# Nanobody variants against a cold shock domain-containing protein

The target is a cold shock domain-containing protein from Piscirickettsiaceae.

Target sequence: MKNMKFQGKVLNWNDEKGFGFVEPNGGGKRAFVHIKAFKPRSRRPVNGEIIVYELVQDNNNRYKAENIQFARDARHLKKRSQAKKRQSLG

Starting nanobody, numbered sequentially along the chain: EVQLVESGGGLVQPGGSLRLSCTASGMTFNIIGMGWYRQAPGNQRELAATILLFGDITYADSVKGRFTISRDKNTVYLQMNSLKPEDTAVYYCHLDRDTGSTPDPDYWGQGTQVTVSS

A model of the two together, with the target as the first chain:
Amino acid sequence: MKNMKFQGKVLNWNDEKGFGFVEPNGGGKRAFVHIKAFKPRSRRPVNGEIIVYELVQDNNNRYKAENIQFARDARHLKKRSQAKKRQSLG
Amino acid sequence: EVQLVESGGGLVQPGGSLRLSCTASGMTFNIIGMGWYRQAPGNQRELAATILLFGDITYADSVKGRFTISRDKNTVYLQMNSLKPEDTAVYYCHLDRDTGSTPDPDYWGQGTQVTVSS
């Protein structure tokens, strides 16, 4: 299954209710973000923080972010993957 | 504009039950969540329960296991069981709406009184 990855900025974070939104980099439809969708969950989100996520659309054309990572963690994983690929090909 | 109309409050004995309802009207598309806050005299308004766009629910610790929130379209319900005197408060319906703003707008009902007294 091909899962598109998006990157965007957290906004309107409501810590009491555990939700906010992500505004995609470069524009586009903002998506609902819930704290339970973070994987792994390393810290609470704050406004302005950059996240990487998959976009899910429901029957009412509403968008939700899923499998969310903080961009710092996702960048680390990408660097590790690129290093592994270069080492393997050798 | 969104209007919220609460109903279902009243006087009940300790251990009793009440069911609150709140219906949203007006510009009610793109609702992020609906829920209930409560305020006892002399206290700050506090979250009791909220249900969000994709079904995630939050309860205050003080009401967990006794209150159940649910939503059907533009109406949110709060089933309150095993009521205690400390649940006495004005209960306010609250709605968060996704308008793309920072912050997004929210709306309050006028409140419905719940009194738990022998």
């Amino acid at each position: 299954m091909k899962n598109m990855k998006f990157q965007g900025k957290v906004l309107n974070w409501n810590d009491e209710k555990g939700f906010g939104f992500v505004e995609p980099n470069g524009g586009g439809k903002r998506a609902f973000v819930h704290i339970k969708a973070f994987k792994p969950r390393s810290r609470r989100p704050v406004n302005g923080e950059i996240i990487v996520y998959e976009l899910v659309q429901d029957n009412n054309n509403r968008y939700k972010a899923e499998n969310i990572q903080f961009a710092r963690d996702a960048r680390h994983l990408k660097k590790r993957s690129q290093a592994k690929k270069r080492q393997s090909l050798g | 504009e969104v209007q919220l109309v609460e109903s279902g409050g009243g006087l009940v004995q300790p251990g009793g039950s009440l069911r609150l309802s709140c219906t949203a009207s007006g510009m009610t598309f793109n609702i992020i969540g609906m829920g209930w806050y409560r305020q006892a005299p002399g206290n700050q308004r506090e979250l009791a329960a909220t249900i969000l766009l994709f079904g995630d629910i939050t309860y205050a610790d003080s009401v967990k296991g006794r209150f159940t929130i649910s939503r059907d379209k533009n109406t949110v319900y709060l089933q309150m069981n095993s009521l205690k005197p400390e649940d006495t408060a004005v209960y306010y319906c609250h709605l968060d709406r996704d308008t793309g703003s920072t912050p997004d707008p929210d709306y309050w009902g006028q409140g419905t009184q719940v009194t738990v007294s022998s």

All structures and binding outcomes here are computed, and none has been tested by experiment.

## CDR3 and CDR2

The first variant, S101D with D104T in CDR3, is predicted to diminish binding relative to the starting design, which remains the incumbent. Originally, the S101 backbone hydrogen-bonds to target N12, while D104 bonds to the same residue and forms a salt bridge with target R30. The variant has no reliable pose, so the fate of these contacts is unknown.

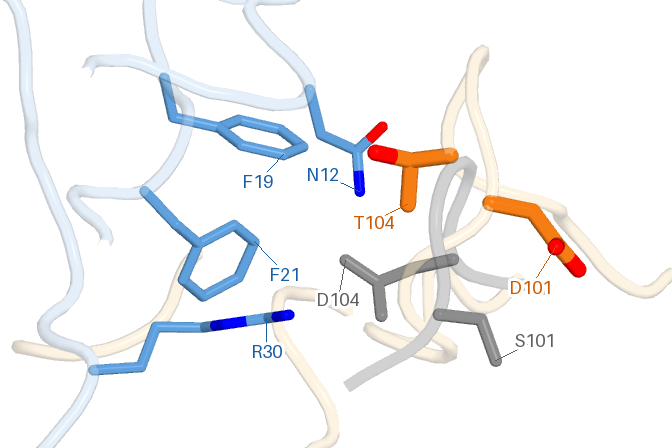
S101D and D104T near target N12, F19, F21 and R30, with old side chains gray, new ones orange and target residues blue. In every panel, a dashed line is a polar contact in that particular model; the discussion ignores those that don't recur across predictions.

Combining D56Y in CDR2 with D98S and S101G in CDR3 gives stronger predicted binding, and this variant becomes the incumbent. D56 touched only target H34, whereas the tyrosine ring also covers target F32 and K36. S98 stays against target F21, and G101 keeps the backbone bond to target N12. Both D98 and D104 lose their salt bridges to target R30, which now bonds to the binder's G100 backbone. Broader aromatic packing may explain the gain, although no replacement is isolated.

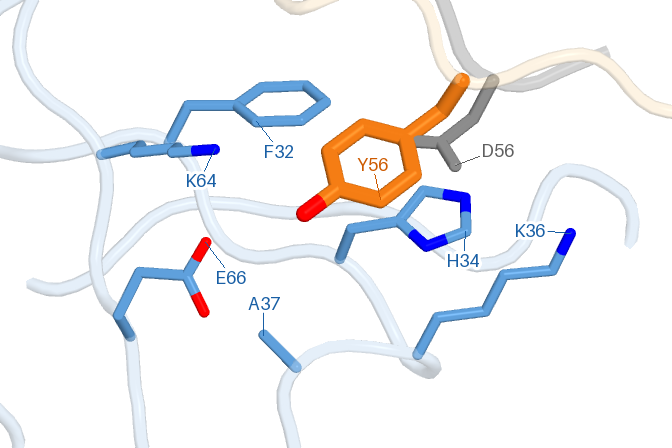
D56Y beside target F32, H34, K36 and K64.

With F54R and Y56L in CDR2, the nanobody is far less likely to bind, by the model, and its placement is uncertain. The incumbent's F54 lies against target F32, D58, R62, Y63 and K64. Both aromatic rings are removed, and the arginine may be repelled by the basic residues nearby.

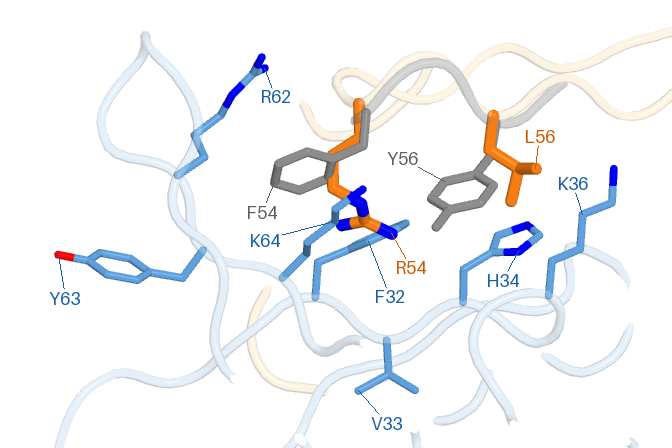
F54R and Y56L, laid onto the earlier pose, near target F32, H34, K36, R62 and K64.

## Facing the target's phenylalanines

Predicted binding is weaker for L52A in CDR2 together with S98Q in CDR3. A52 still touches target F19 and F32, and Q98 still touches target F21, but the binder's I32 loses target F32. Alanine probably fills this hydrophobic patch less well than leucine, though the glutamine may contribute.

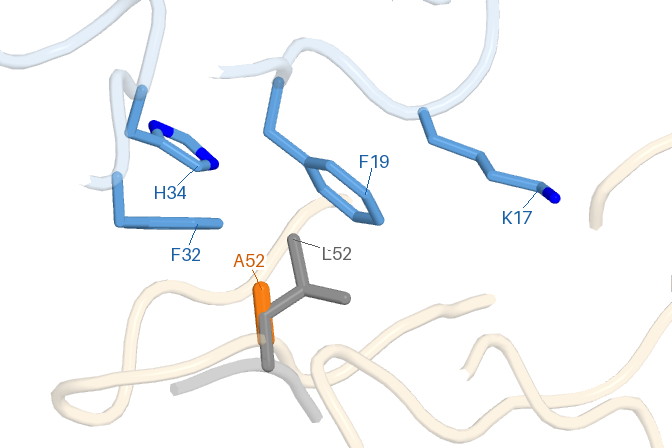
L52A among target K17, F19, F32 and H34.

I32S in CDR1, with S98G and G100P in CDR3, leaves predicted binding about the same, and the incumbent stays. S32 keeps target F21 but loses target F19 and F32, while G98 only grazes target F21. P100 retains the backbone bond to target R30 and adds packing against target L11, N12, F21 and R30. These losses and gains may cancel.

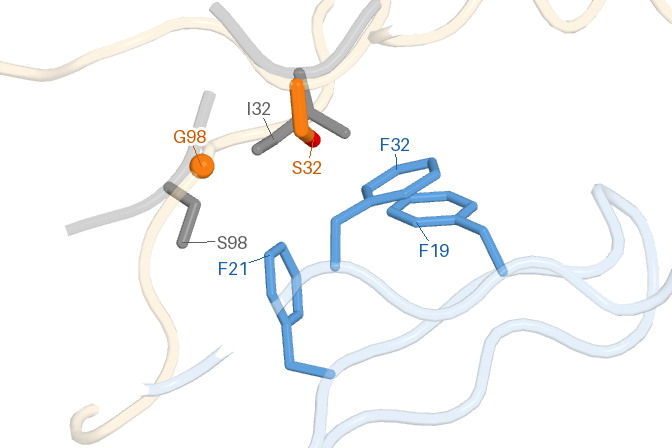
I32S and S98G facing target F19, F21 and F32.

## Around the target's basic residues

T58V in CDR2 and T102D in CDR3 are together predicted to boost binding, and both are carried forward. Each threonine made only marginal contact. V58 now packs against target K17, whose long hydrocarbon stem suits a nonpolar neighbor, and D102 restores a salt bridge to target R30. Either change could account for the gain.

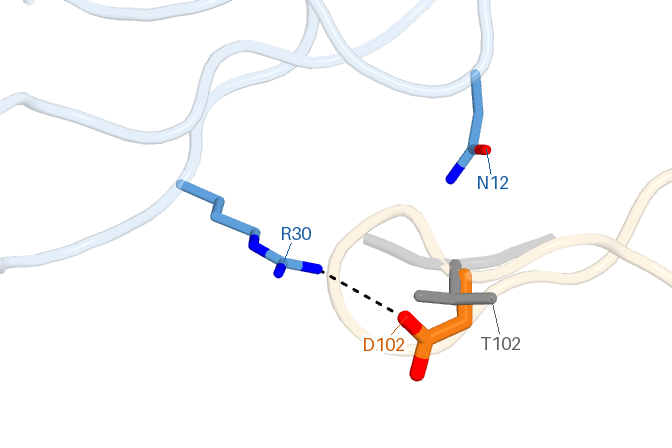
T102D beside target N12 and R30.

The combination of L53E, Y56K and D102S makes predicted binding much weaker, with no dependable pose. In the incumbent, L53 rests on target F32 and R62, and Y56 on target F32, H34, K36 and K64. The variant puts charges at both packing positions and removes the acid paired with target R30, all plausible costs.

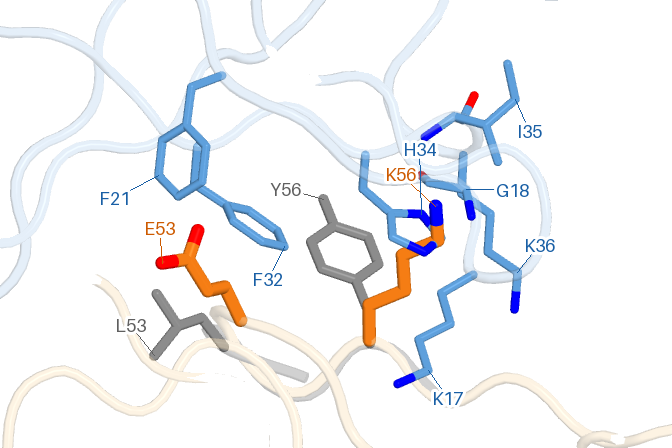
L53E and Y56K, laid onto the earlier pose, near target K17, F32, H34 and K36.

Y56W alone is predicted to diminish binding. Tryptophan keeps the tyrosine's contacts with target F32, H34 and K36 but loses target K64. The larger ring evidently offers no advantage, perhaps because its shape fits less well.

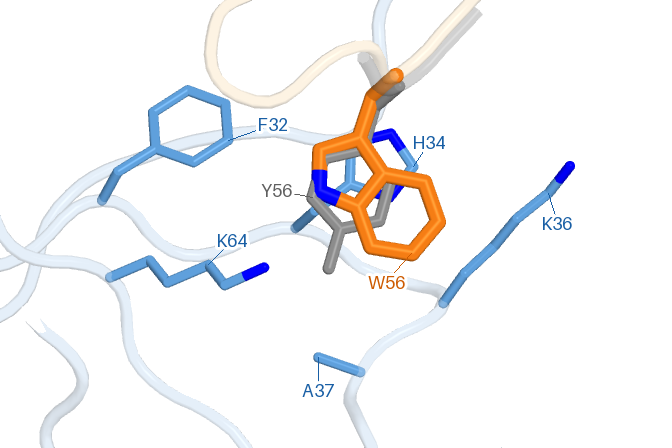
Y56W beside target F32, H34, K36 and K64.

After G100S in CDR3, predicted binding is essentially unchanged, and glycine is kept. Both residues bond to target R30 through the backbone, an interaction that needs no particular side chain.

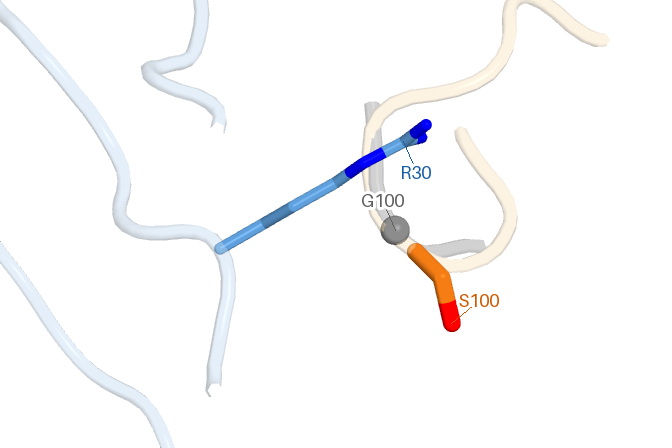
G100S next to target R30.

## The CDR2 aromatics and other loop positions

A variant carrying Y56L and G101W is far less likely to bind, by the model, and cannot be placed with confidence. Leucine lacks the flat ring that lay against target F32 and H34. Tryptophan adds great bulk where the binder's backbone meets target N12, and may disturb CDR3.

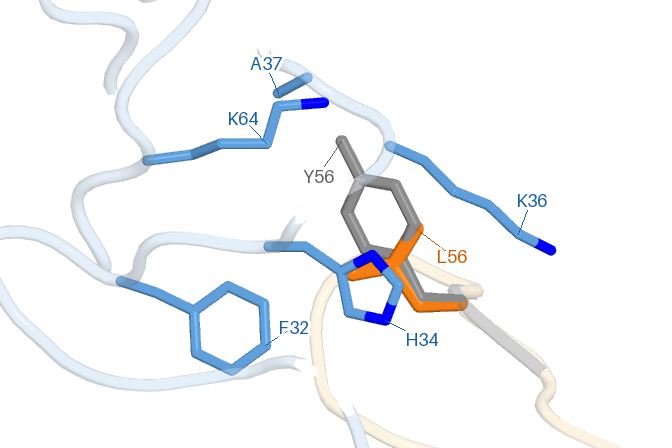
Y56L, laid onto the earlier pose, near target F32, H34, K36 and K64.

Pairing Y56H with G101P also gives much weaker predicted binding. H56 keeps target F32 and H34 but loses target K36 and K64. P101 preserves the backbone bond to target N12, yet the adjacent D102 loses its salt bridge to target R30. The rigid proline may hold the loop in a less suitable shape.

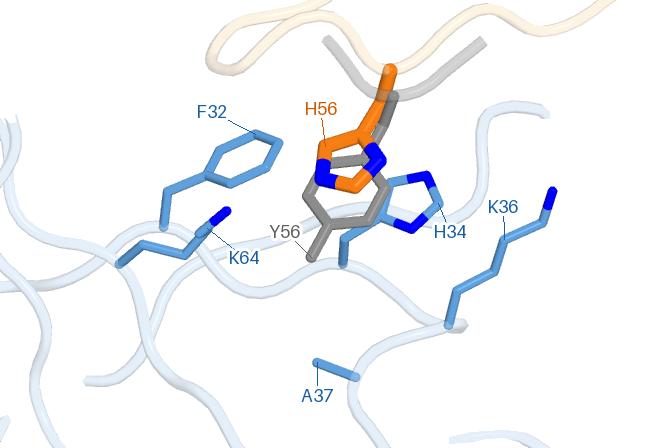
Y56H beside target F32, H34, K36 and K64.

I32Q in CDR1 is predicted to diminish binding. Isoleucine touches target F19 and F21 in the incumbent, and glutamine keeps only the latter. Binder Y37 also stops packing on target E16, and the D102 salt bridge disappears. A polar residue seems less suited to this aromatic surface, and the earlier serine may have been offset by its companion replacements.

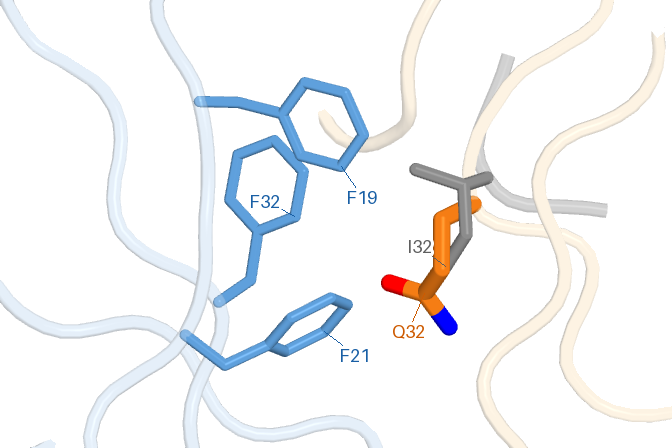
I32Q facing target F19, F21 and F32.

Predicted binding is far weaker with F54I alone, which yields no reliable pose. Isoleucine is still hydrophobic, so the pocket formed by target F32, D58, R62, Y63 and K64 appears to need the reach and flat shape of phenylalanine.

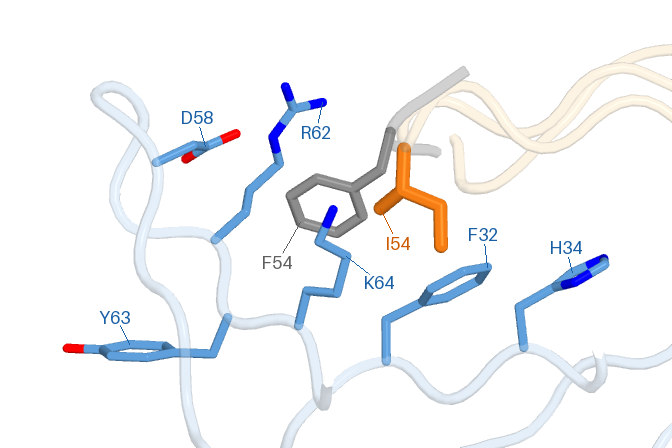
F54I, laid onto the earlier pose, among target F32, D58, R62, Y63 and K64.

Y56H by itself leaves the nanobody less likely to bind, by the model. The shorter side chain again holds target F32 and H34 while missing target K36 and K64. The D102 salt bridge survives and the decline is smaller than with G101P included, which suggests that the proline added its own cost.

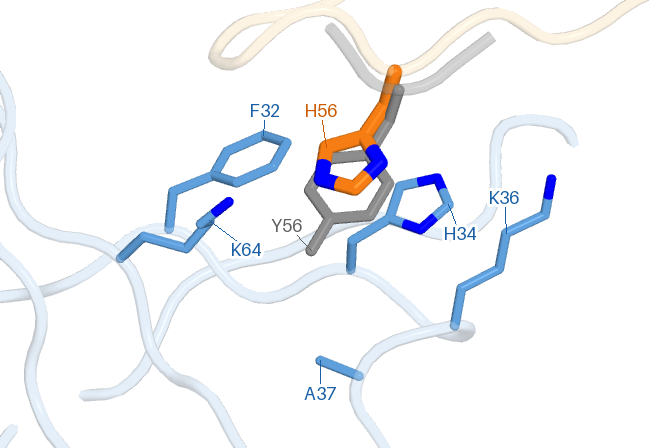
Y56H on its own near target F32, H34, K36 and K64.

L52W with F54Y is predicted to diminish binding sharply, and the pose becomes uncertain. Tryptophan may be too large for the leucine's place against target F19 and F32, while tyrosine adds a hydroxyl to the pocket beside target D58.

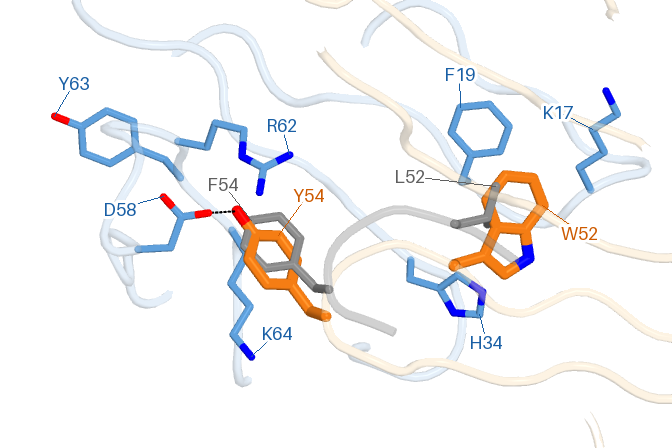
L52W and F54Y near target K17, F19, D58, R62, Y63 and K64.

For F54M, D96W and G101K together, predicted binding is again far weaker, with no trustworthy placement. The variant removes both the ring at binder position 54 and the CDR3 salt bridge from D96 to target K17. It also puts a lysine where glycine bonded to target N12. The separate effects cannot be resolved.

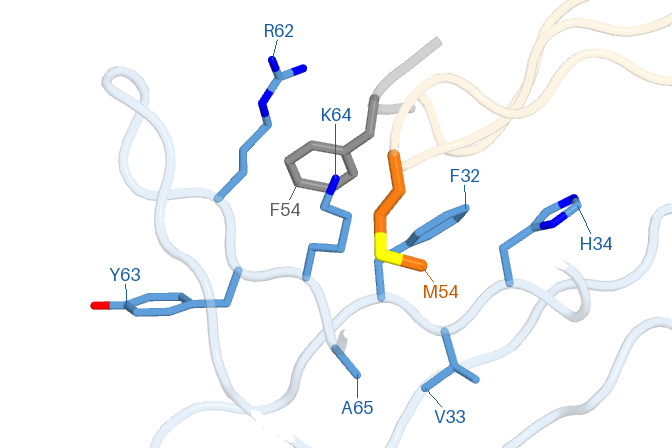
F54M, laid onto the earlier pose, near target F32, H34, R62, Y63 and K64.

## CDR3 and the CDR2 edge

The single replacement D104L is predicted to boost binding and enters the incumbent. Neither the aspartate, at this stage, nor the leucine makes steady contact with the target. Binder D96 gains packing against target K17, so an indirect effect on CDR3 is possible, but the contacts do not really explain the gain.

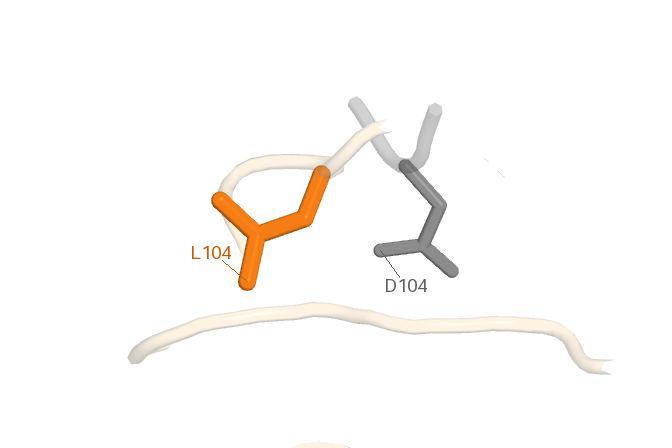
D104L, with no target residue close enough to be drawn.

With L53V, F54Y and G100Q, the nanobody is less likely to bind, by the model. V53 keeps target F32 but loses target R62. Y54 gains a hydrogen bond to target D58 while losing target R62 and Y63, and Q100 keeps the backbone bond to target R30. The new bond may not repay the lost packing. Since tyrosine permits a pose here, L52W was probably the greater problem in the earlier pairing.

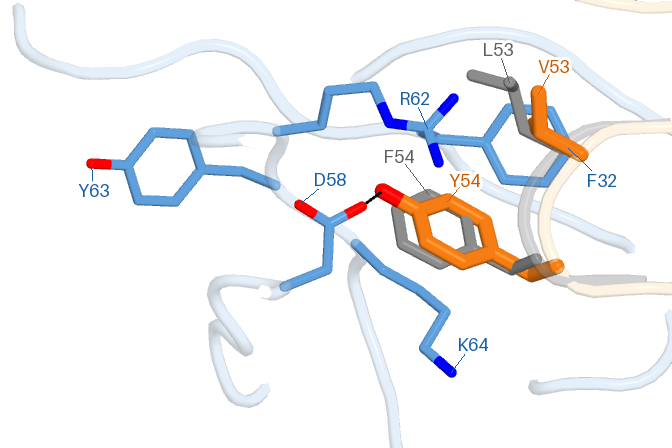
L53V and F54Y beside target F32, D58, R62, Y63 and K64.

Y56E, I57L and G100Y together give weaker predicted binding. E56 stays on target F32 and H34 and forms a salt bridge with target K64, but loses target K36. L57 also lacks the backbone bond that I57 made to target K36. Y100 adds packing on target R30, while binder P103 leaves target N12. The loosened hold on target K36 may outweigh the additions.

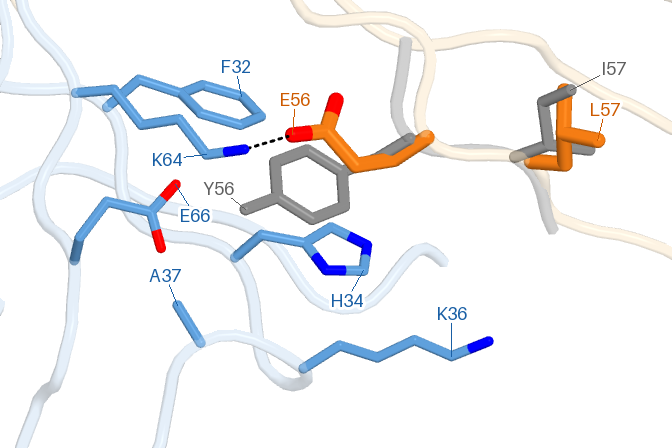
Y56E and I57L near target F32, H34, K36 and K64.

## The resulting interface

The best design carries D56Y, T58V, D98S, S101G, T102D and D104L. Its predicted binding is far stronger than that of the starting nanobody, and its modelled interface is confident.

Final sequence: EVQLVESGGGLVQPGGSLRLSCTASGMTFNIIGMGWYRQAPGNQRELAATILLFGYIVYADSVKGRFTISRDKNTVYLQMNSLKPEDTAVYYCHLDRSTGGDPLPDYWGQGTQVTVSS

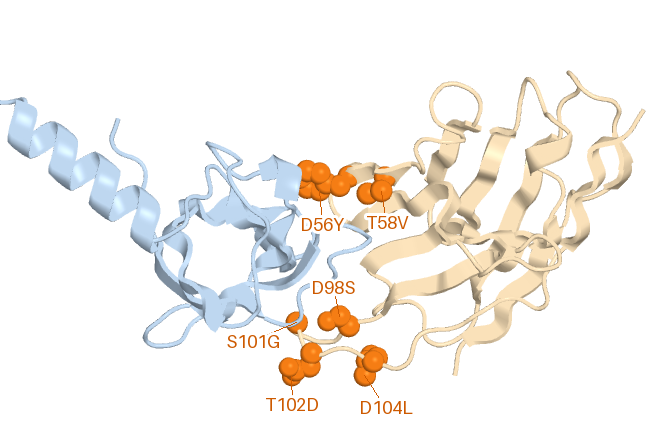
The final complex, with the target pale blue, the binder pale orange and side chains that differ from the start as orange spheres.

The predictions favor hydrophobic cover for target F19, F21 and F32, supplied by binder I32, L52 and L53. They prefer phenylalanine at binder position 54, against target F32, R62, Y63 and K64, and tyrosine at 56, across target F32, H34 and K36.

Around this core, the favored design pairs binder D96 with target K17 and binder D102 with target R30. Binder V58 and the framework residues Y37 and L47 also pack around target K17. In CDR3, position 100 binds through its backbone and tolerates serine, glycine is the best-supported choice at 101, and leucine is preferred to aspartate at 104.

The changes to avoid, by these predictions, are losing or reshaping either CDR2 ring, putting glutamine at binder position 32 and, less certainly, resizing L52 or making 101 rigid or bulky. Variants that give up CDR2 packing while gaining a hydrogen bond or salt bridge there are predicted to bind more weakly.